Improving a helical minibinder against a bacterial response regulator

The target is a response regulator from Sphaerotilaceae, or possibly one domain of it. Its binding site spans helices, strands and loops, with exposed hydrophobic side chains bordered by serines and charged residues.

Target sequence: MTTSSTESPASATLRGSVLYVEDEPISFIVVEELLSSHPDVRLIRALTGDEGVRLARSEHPDAILLDMHLPDMSGIEVVRRLSEDISAGSFRVVLLTGDRLNIDVLKAMSLGAFEYLIKPVSRQRLEIALQRALDVKARKKPQAES

Starting binder, 76 residues: NSEEEIEELIKLIEIYFEMLEELYNEKIEEDPELGEIIRNALRILKEFYEEMDPEDEEELEDLVETMEQILRRFRR

The two are predicted to dock like this:
Amino acid sequence: MTTSSTESPASATLRGSVLYVEDEPISFIVVEELLSSHPDVRLIRALTGDEGVRLARSEHPDAILLDMHLPDMSGIEVVRRLSEDISAGSFRVVLLTGDRLNIDVLKAMSLGAFEYLIKPVSRQRLEIALQRALDVKARKKPQAES
Amino acid sequence: NSEEEIEELIKLIEIYFEMLEELYNEKIEEDPELGEIIRNALRILKEFYEEMDPEDEEELEDLVETMEQILRRFRR
Repeated sequence: MTTSSTESPASATLRGSVLYVEDEPISFIVVEELLSSHPDVRLIRALTGDEGVRLARSEHPDAILLDMHLPDMSGIEVVRRLSEDISAGSFRVVLLTGDRLNIDVLKAMSLGAFEYLIKPVSRQRLEIALQRALDVKARKKPQAES
Repeated sequence: NSEEEIEELIKLIEIYFEMLEELYNEKIEEDPELGEIIRNALRILKEFYEEMDPEDEEELEDLVETMEQILRRFRR
């Protein structure tokens, strides 16, 4: 029945900690609901870009969902501050934007952001983006889980 | 003038796409994780280039600068 003791099907269960940097409470609840079918995902909330940078470094999330518009700074600036952590492979950053693809998304990519999603986010697109973001963590090792 | 500048920017962008494709091919075997990042960046850059106004000089300049930063970031 069990095929292996080393892994469960990755596409059936997202797992890991996700830092969601978003100041709007309804937006957070929507994402929380979209991820509710994945009980092994721990969603950590930051309300500002500054808090997002601090929590990225103190909580060591496996991936970051990052709103482009935050009350204290742009999502671009968050990515800029985390650029060395991203280059070291600590996490992948997925941007959330209310606009179509624009230069701000490109600027964030040049600083290390991995992917973007346009709001309102479908469950399927969110799951695909997070699967890819969390897969880097699984490969990177030295994970508590693995 | 503006037309000449736009033509020069477009030519440079095409060169940078070629350089990014070569970088992807160079890295994908050694570091598949980096290769995936480069491939994803290429996809998004192409989407932007296809959707932008080809006569918008400021956006062309921004695209060029972004591609240069990406190339610098990934060549180490």

All structures and effects on binding described here are computed predictions, not measurements. The binder meets the target with helices 2 and 3. Every replacement is in the binder, and each mutant is compared with the template, meaning the best design so far.

1. With glutamate 36 to serine, leucine 63 to asparagine and threonine 66 to valine in place, predicted binding is far weaker than for the template. Glu36 on helix 2 normally forms salt bridges with target Arg92 and Arg132, while on helix 3 Thr66 rests against target Leu106 and Leu63 grazes it. The mutant has no reliable docked position, so lost charge pairing and disturbed packing both remain possible causes.

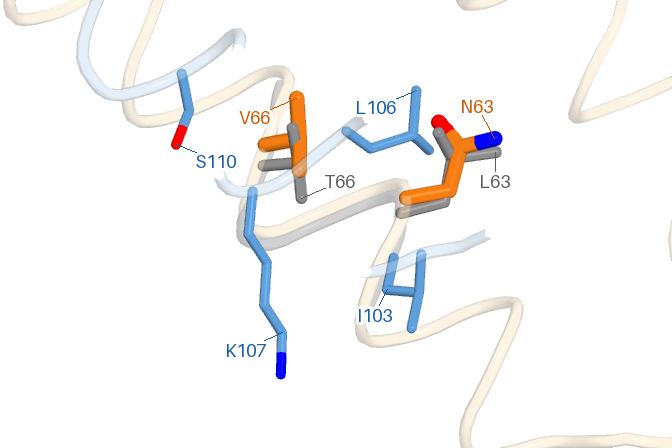
Threonine 66 to valine and leucine 63 to asparagine near target Ile103 and Leu106, with old side chains gray, new ones orange and target residues blue. Throughout, dashed lines are the polar contacts of just the one model drawn; the text counts only contacts that most of the models share.

2. On changing arginine 43 to alanine, isoleucine 70 to methionine and arginine 73 to histidine, modelled binding suffers greatly. In the template, Arg43 pairs with target Glu115, Ile70 meets target Ser110, and Arg73 hydrogen-bonds to target Ser83, Ser87 and the Leu111 backbone. The mutant's placement is uncertain, and no single replacement can be blamed.

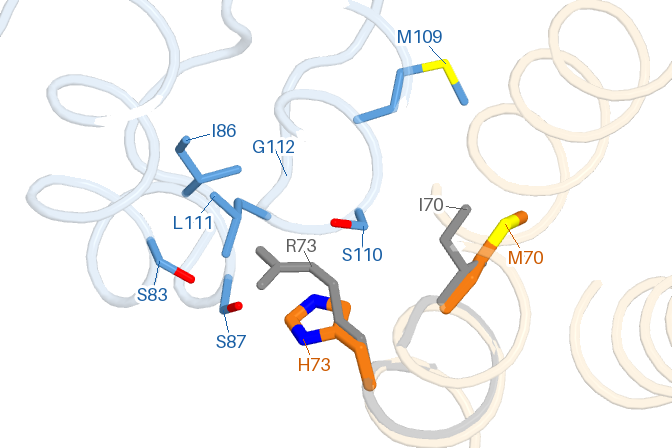
Arginine 73 to histidine and isoleucine 70 to methionine near target Ser83, Ser87, Ser110 and Leu111.

3. The prediction for isoleucine 44 to leucine: strongly affinity-reducing. Ile44 on helix 2 nestles among target Leu101, Met109 and Tyr116, whereas the mutant yields no dependable complex. Leucine is just as large and similarly hydrophobic but branches differently, which suggests that shape matters here.

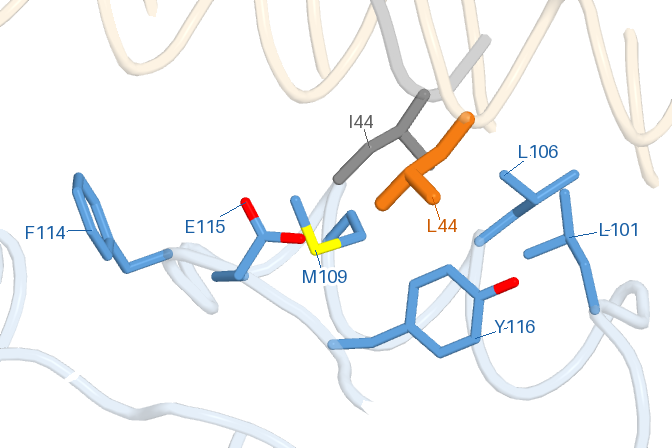
Isoleucine 44 to leucine among target Leu101, Met109 and Tyr116.

4. Phenylalanine 48 to arginine with isoleucine 70 to valine is expected to give a far poorer binder than the template. Phe48 on helix 2 covers target Leu101, Asn102, Ile103 and Leu106. A charge plausibly suits this largely nonpolar patch badly, but the new contacts are unresolved and the binder's position 70 also shrinks.

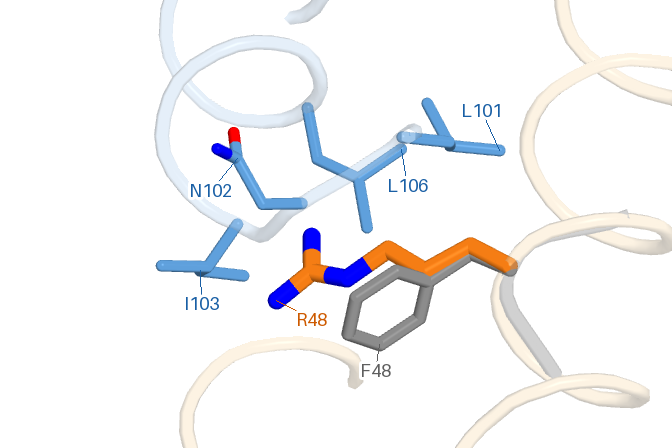
Phenylalanine 48 to arginine beside target Leu101, Ile103 and Leu106.

5. Against the template, the mutant with phenylalanine 48 to alanine and isoleucine 70 to methionine is predicted to bind far more weakly. No trustworthy arrangement emerges. Alanine probably cannot cover the patch that the ring occupies, although its effect is not isolated.

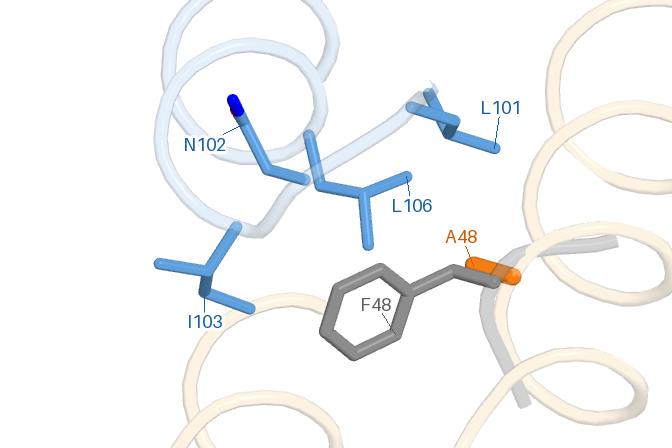
Phenylalanine 48 to alanine beside target Leu101, Ile103 and Leu106.

6. With phenylalanine 48 to histidine, glutamate 51 to aspartate and arginine 73 to lysine in place, computed binding is far weaker. The binder's Glu51 only brushes target Leu101, so the more polar ring at 48 and the loss of arginine's branched hydrogen-bonding group are likelier causes. The modelled complex is too uncertain to confirm either.

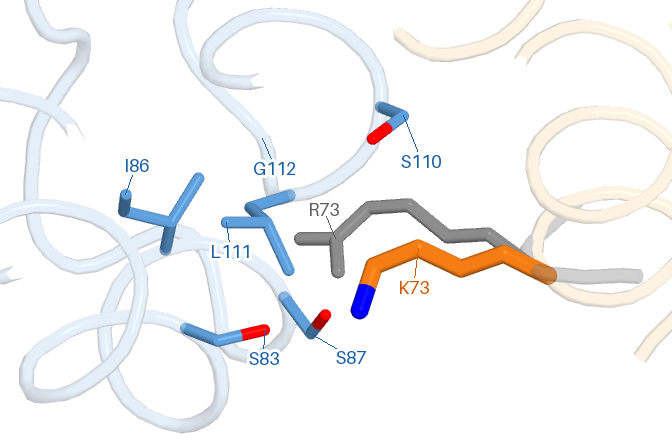
Arginine 73 to lysine near target Ser83, Ser87 and Leu111.

7. On changing glutamate 47 to aspartate and arginine 73 to isoleucine, predicted binding suffers badly. The template's Glu47 lies against target Leu101 and hydrogen-bonds to target Tyr116. Aspartate may fall short, and isoleucine's side chain cannot make arginine's hydrogen bonds, but there is no settled complex to inspect.

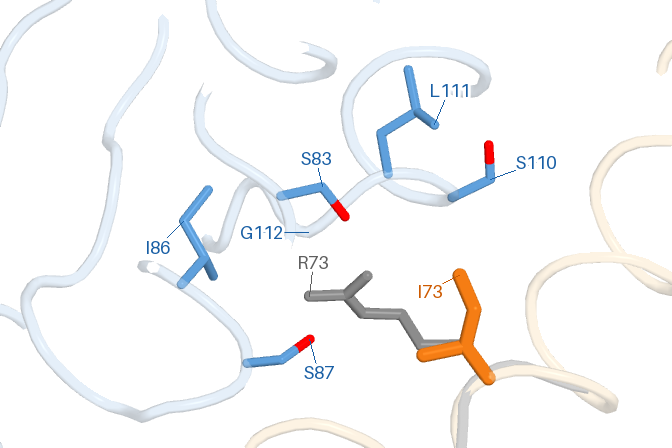
Arginine 73 to isoleucine near target Ser83, Ser87 and Leu111.

8. The prediction for arginine 43 to glutamate, glutamate 47 to isoleucine and isoleucine 70 to leucine: strongly affinity-reducing. The mutant cannot be placed reliably. Its Glu43 might repel target Glu115, the former salt-bridge partner, and its Ile47 offers no polar group to target Tyr116.

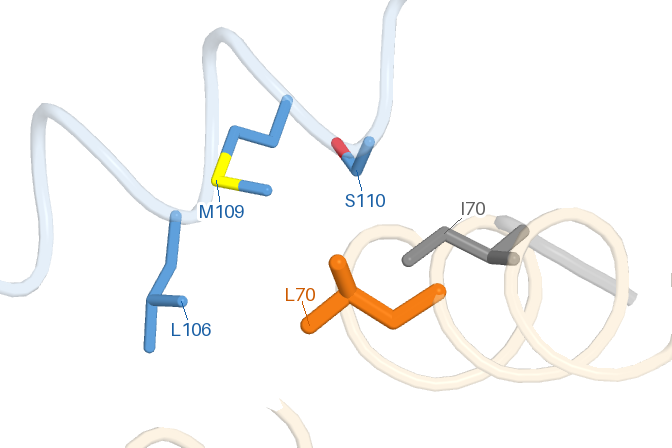
Isoleucine 70 to leucine near target Leu106, Met109 and Ser110.

9. Glutamate 33 to asparagine with isoleucine 37 to leucine is expected to give a better binder than the template. On helix 2, Glu33 hardly reaches target Arg92 and Arg139, whereas Asn33 leans on Arg139 and hydrogen-bonds to the target's Ile86 backbone. Leu37 keeps isoleucine's contact with target Phe114 and adds Ile86. Together these gains seem to outweigh the lost bridge from binder Glu36 to target Arg92. This mutant becomes the template.

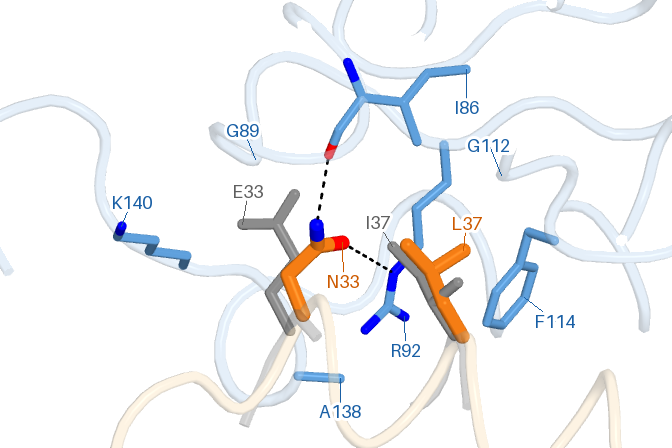
Glutamate 33 to asparagine and isoleucine 37 to leucine near target Ile86, Arg92 and Phe114.

10. Against this template, the arginine 73 to histidine mutant is predicted to bind more weakly. His73 still touches target Leu111 but loses the hydrogen bonds to its backbone and to target Ser83 and Ser87, probably for lack of reach.

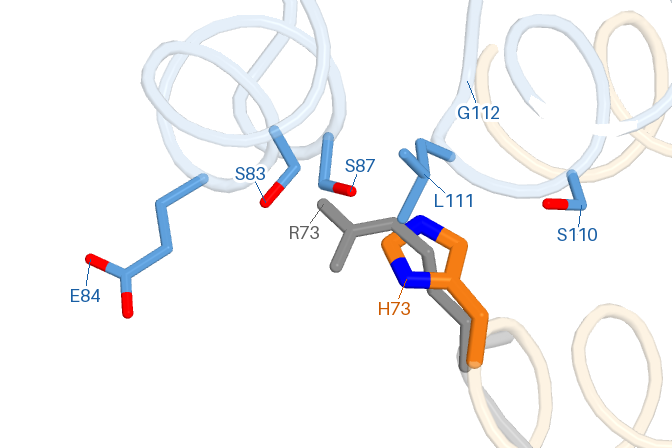
Arginine 73 to histidine near target Ser83, Ser87 and Leu111.

11. With arginine 73 to leucine in place, modelled binding is weaker than for the template. Leu73 gives up the same hydrogen bonds and merely skims target Met109 and Ser110. Binder Glu36 regains its bridge to target Arg92, apparently without making up the loss.

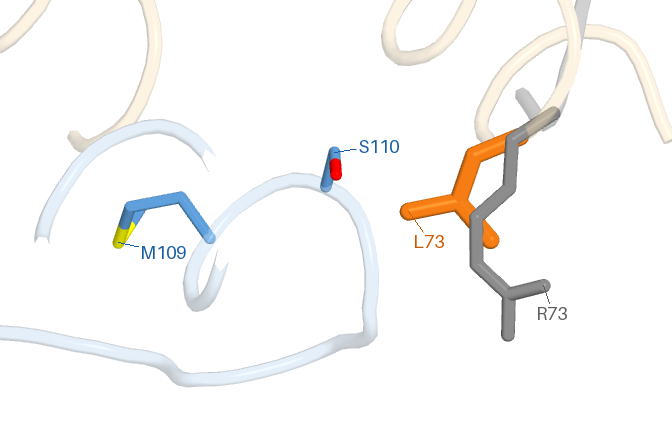
Arginine 73 to leucine near target Met109 and Ser110.

12. On changing asparagine 40 to aspartate, computed binding suffers severely. Asn40 on helix 2 lies against target Phe114 and hydrogen-bonds to its backbone and to target Arg132, while the mutant finds no convincing fit. Aspartate has nearly the same shape but is charged and lacks the amide's hydrogen-bond donor, so the neutral amide appears important.

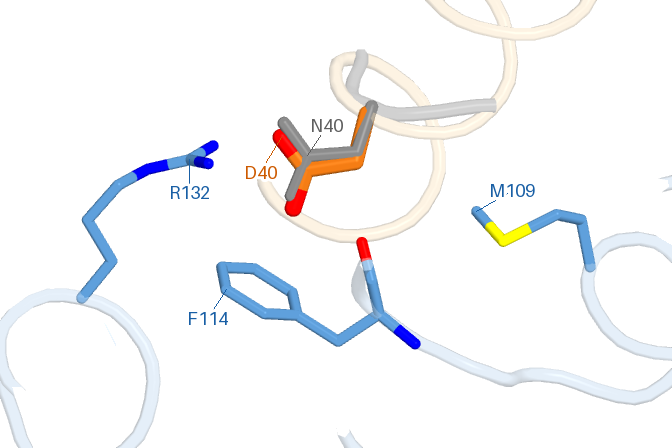
Asparagine 40 to aspartate near target Met109, Phe114 and Arg132.

13. The prediction for leucine 34 to glutamine: affinity-enhancing. Leu34 on helix 2 has no consistent target contact, and Gln34 only grazes target Ser87, so the contacts do not explain the gain. The replacement is carried forward.

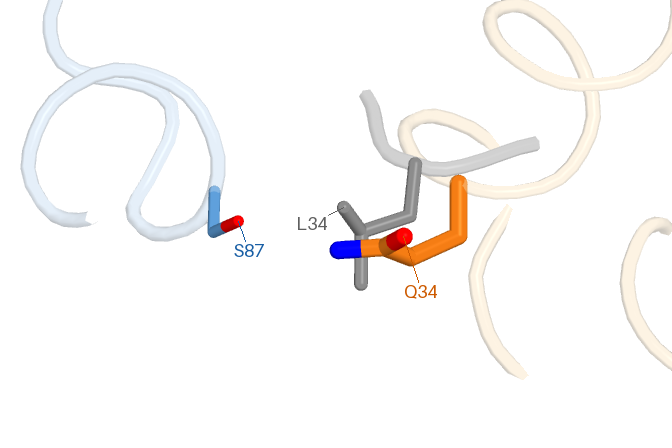
Leucine 34 to glutamine near target Ser87.

14. Asparagine 40 to methionine with isoleucine 44 to glutamate is expected to give a far poorer binder. The pair removes the amide that bonds to the target's Phe114 backbone and puts a charge where isoleucine meets target Leu101, Met109 and Tyr116. Either could explain why no credible complex appears.

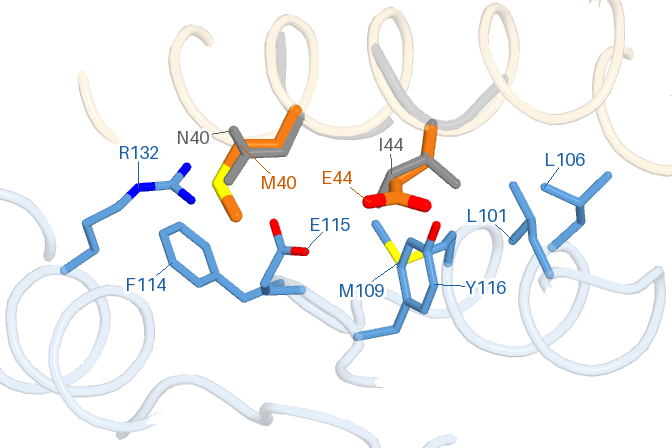
Isoleucine 44 to glutamate and asparagine 40 to methionine near target Met109, Phe114 and Tyr116.

15. Against the template, the mutant with isoleucine 44 to alanine, leucine 45 to methionine and glutamate 47 to glutamine is predicted to bind far more tightly. Ala44 keeps target Met109 and Tyr116 but releases Leu101, Met45 retains target Leu106, and Gln47 preserves glutamate's contacts with target Leu101 and Tyr116. A close approach of like charges, binder Arg43 and target Arg132, disappears. Helix 2 may sit more comfortably with less bulk at 44, but the contacts do little to explain so large a gain. All three replacements enter the template, none with individual credit.

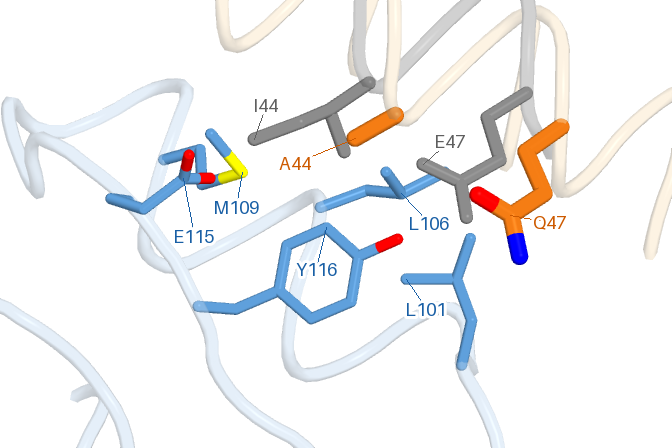
Isoleucine 44 to alanine and glutamate 47 to glutamine near target Leu101, Met109 and Tyr116.

16. With glutamate 36 to histidine, leucine 37 to methionine and arginine 73 to tyrosine in place, predicted binding is weaker. His36 and Met37 stay against target Phe114, and Met37 and Tyr73 reach target Gly112. However, the salt bridge to target Arg92 and the hydrogen bonds of binder Arg73 vanish, while binder Asn33 and Ala44 lose target Arg139 and Met109, respectively. The added packing seems a poor exchange.

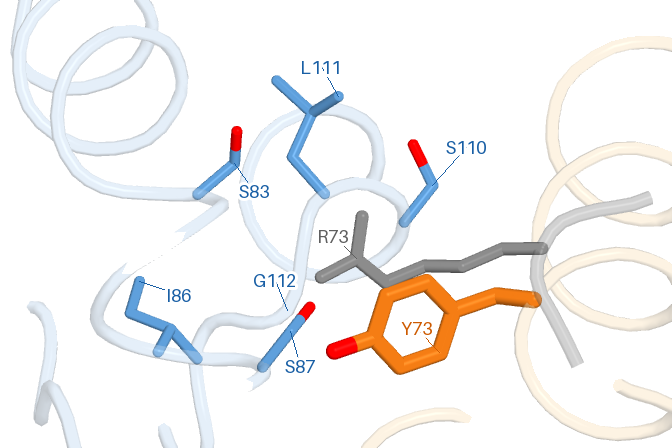
Arginine 73 to tyrosine near target Ser87, Leu111 and Gly112.

17. On changing isoleucine 10 to threonine, isoleucine 70 to methionine and arginine 73 to histidine, modelled binding improves. Position 10 on helix 1 has no lasting target contact before or after, and Met70 keeps target Ser110. His73 loses target Ser83 and Ser87 but here retains both the packing and the backbone hydrogen bond at target Leu111. Binder Leu37 gains target Gly112 and binder Gln69 gains Leu111, although binder Ala44 loses target Tyr116 and binder Arg43 again nears target Arg132. Since histidine alone is unfavorable in mutant 10, the gain seems to depend on context. All three replacements are kept.

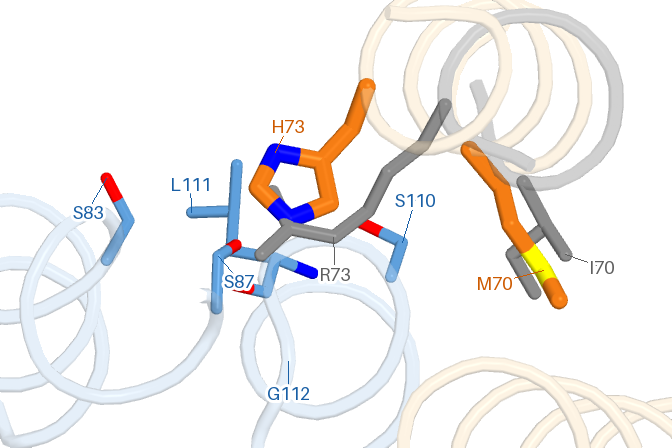
Arginine 73 to histidine and isoleucine 70 to methionine near target Ser110, Leu111 and Gly112.

Mutant 17 is the best design overall, with a confidently modelled interface and far better predicted binding than the starting binder.

Final sequence: NSEEEIEELTKLIEIYFEMLEELYNEKIEEDPNQGELIRNALRAMKQFYEEMDPEDEEELEDLVETMEQMLRHFRR

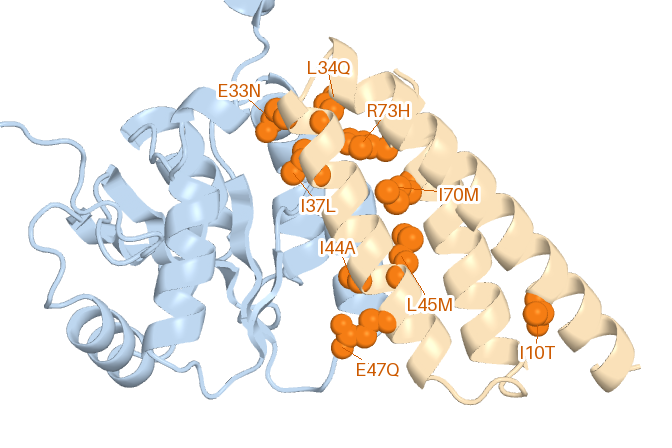
The final complex, with the target pale blue, the binder pale orange and side chains that differ from the start as orange spheres.

On the binder's helix 2, the predictions favor Asn40 bonding to the target's Phe114 backbone, Leu37 against that same residue, and Phe48 with a nonpolar residue at 45 covering the patch around target Leu106. Small Ala44 does well in combination with Met45 and Gln47, the last hydrogen-bonding to target Tyr116. Toward the edge of the site they favor polar Asn33 and Gln34, with acidic Glu36 facing target Arg92.

On helix 3, they favor packing from positions 66 and 70 against target Leu106 and Ser110, and a side chain at 73 that hydrogen-bonds to the target's Leu111 backbone: arginine, or histidine in a suitable background. Single replacements argue against aspartate at 40 and leucine at 44 or 73, so even conservative swaps can be costly. Combined replacements suggest, less firmly, avoiding a charge at 44 or 48 and any loss of the binder's Phe48 ring.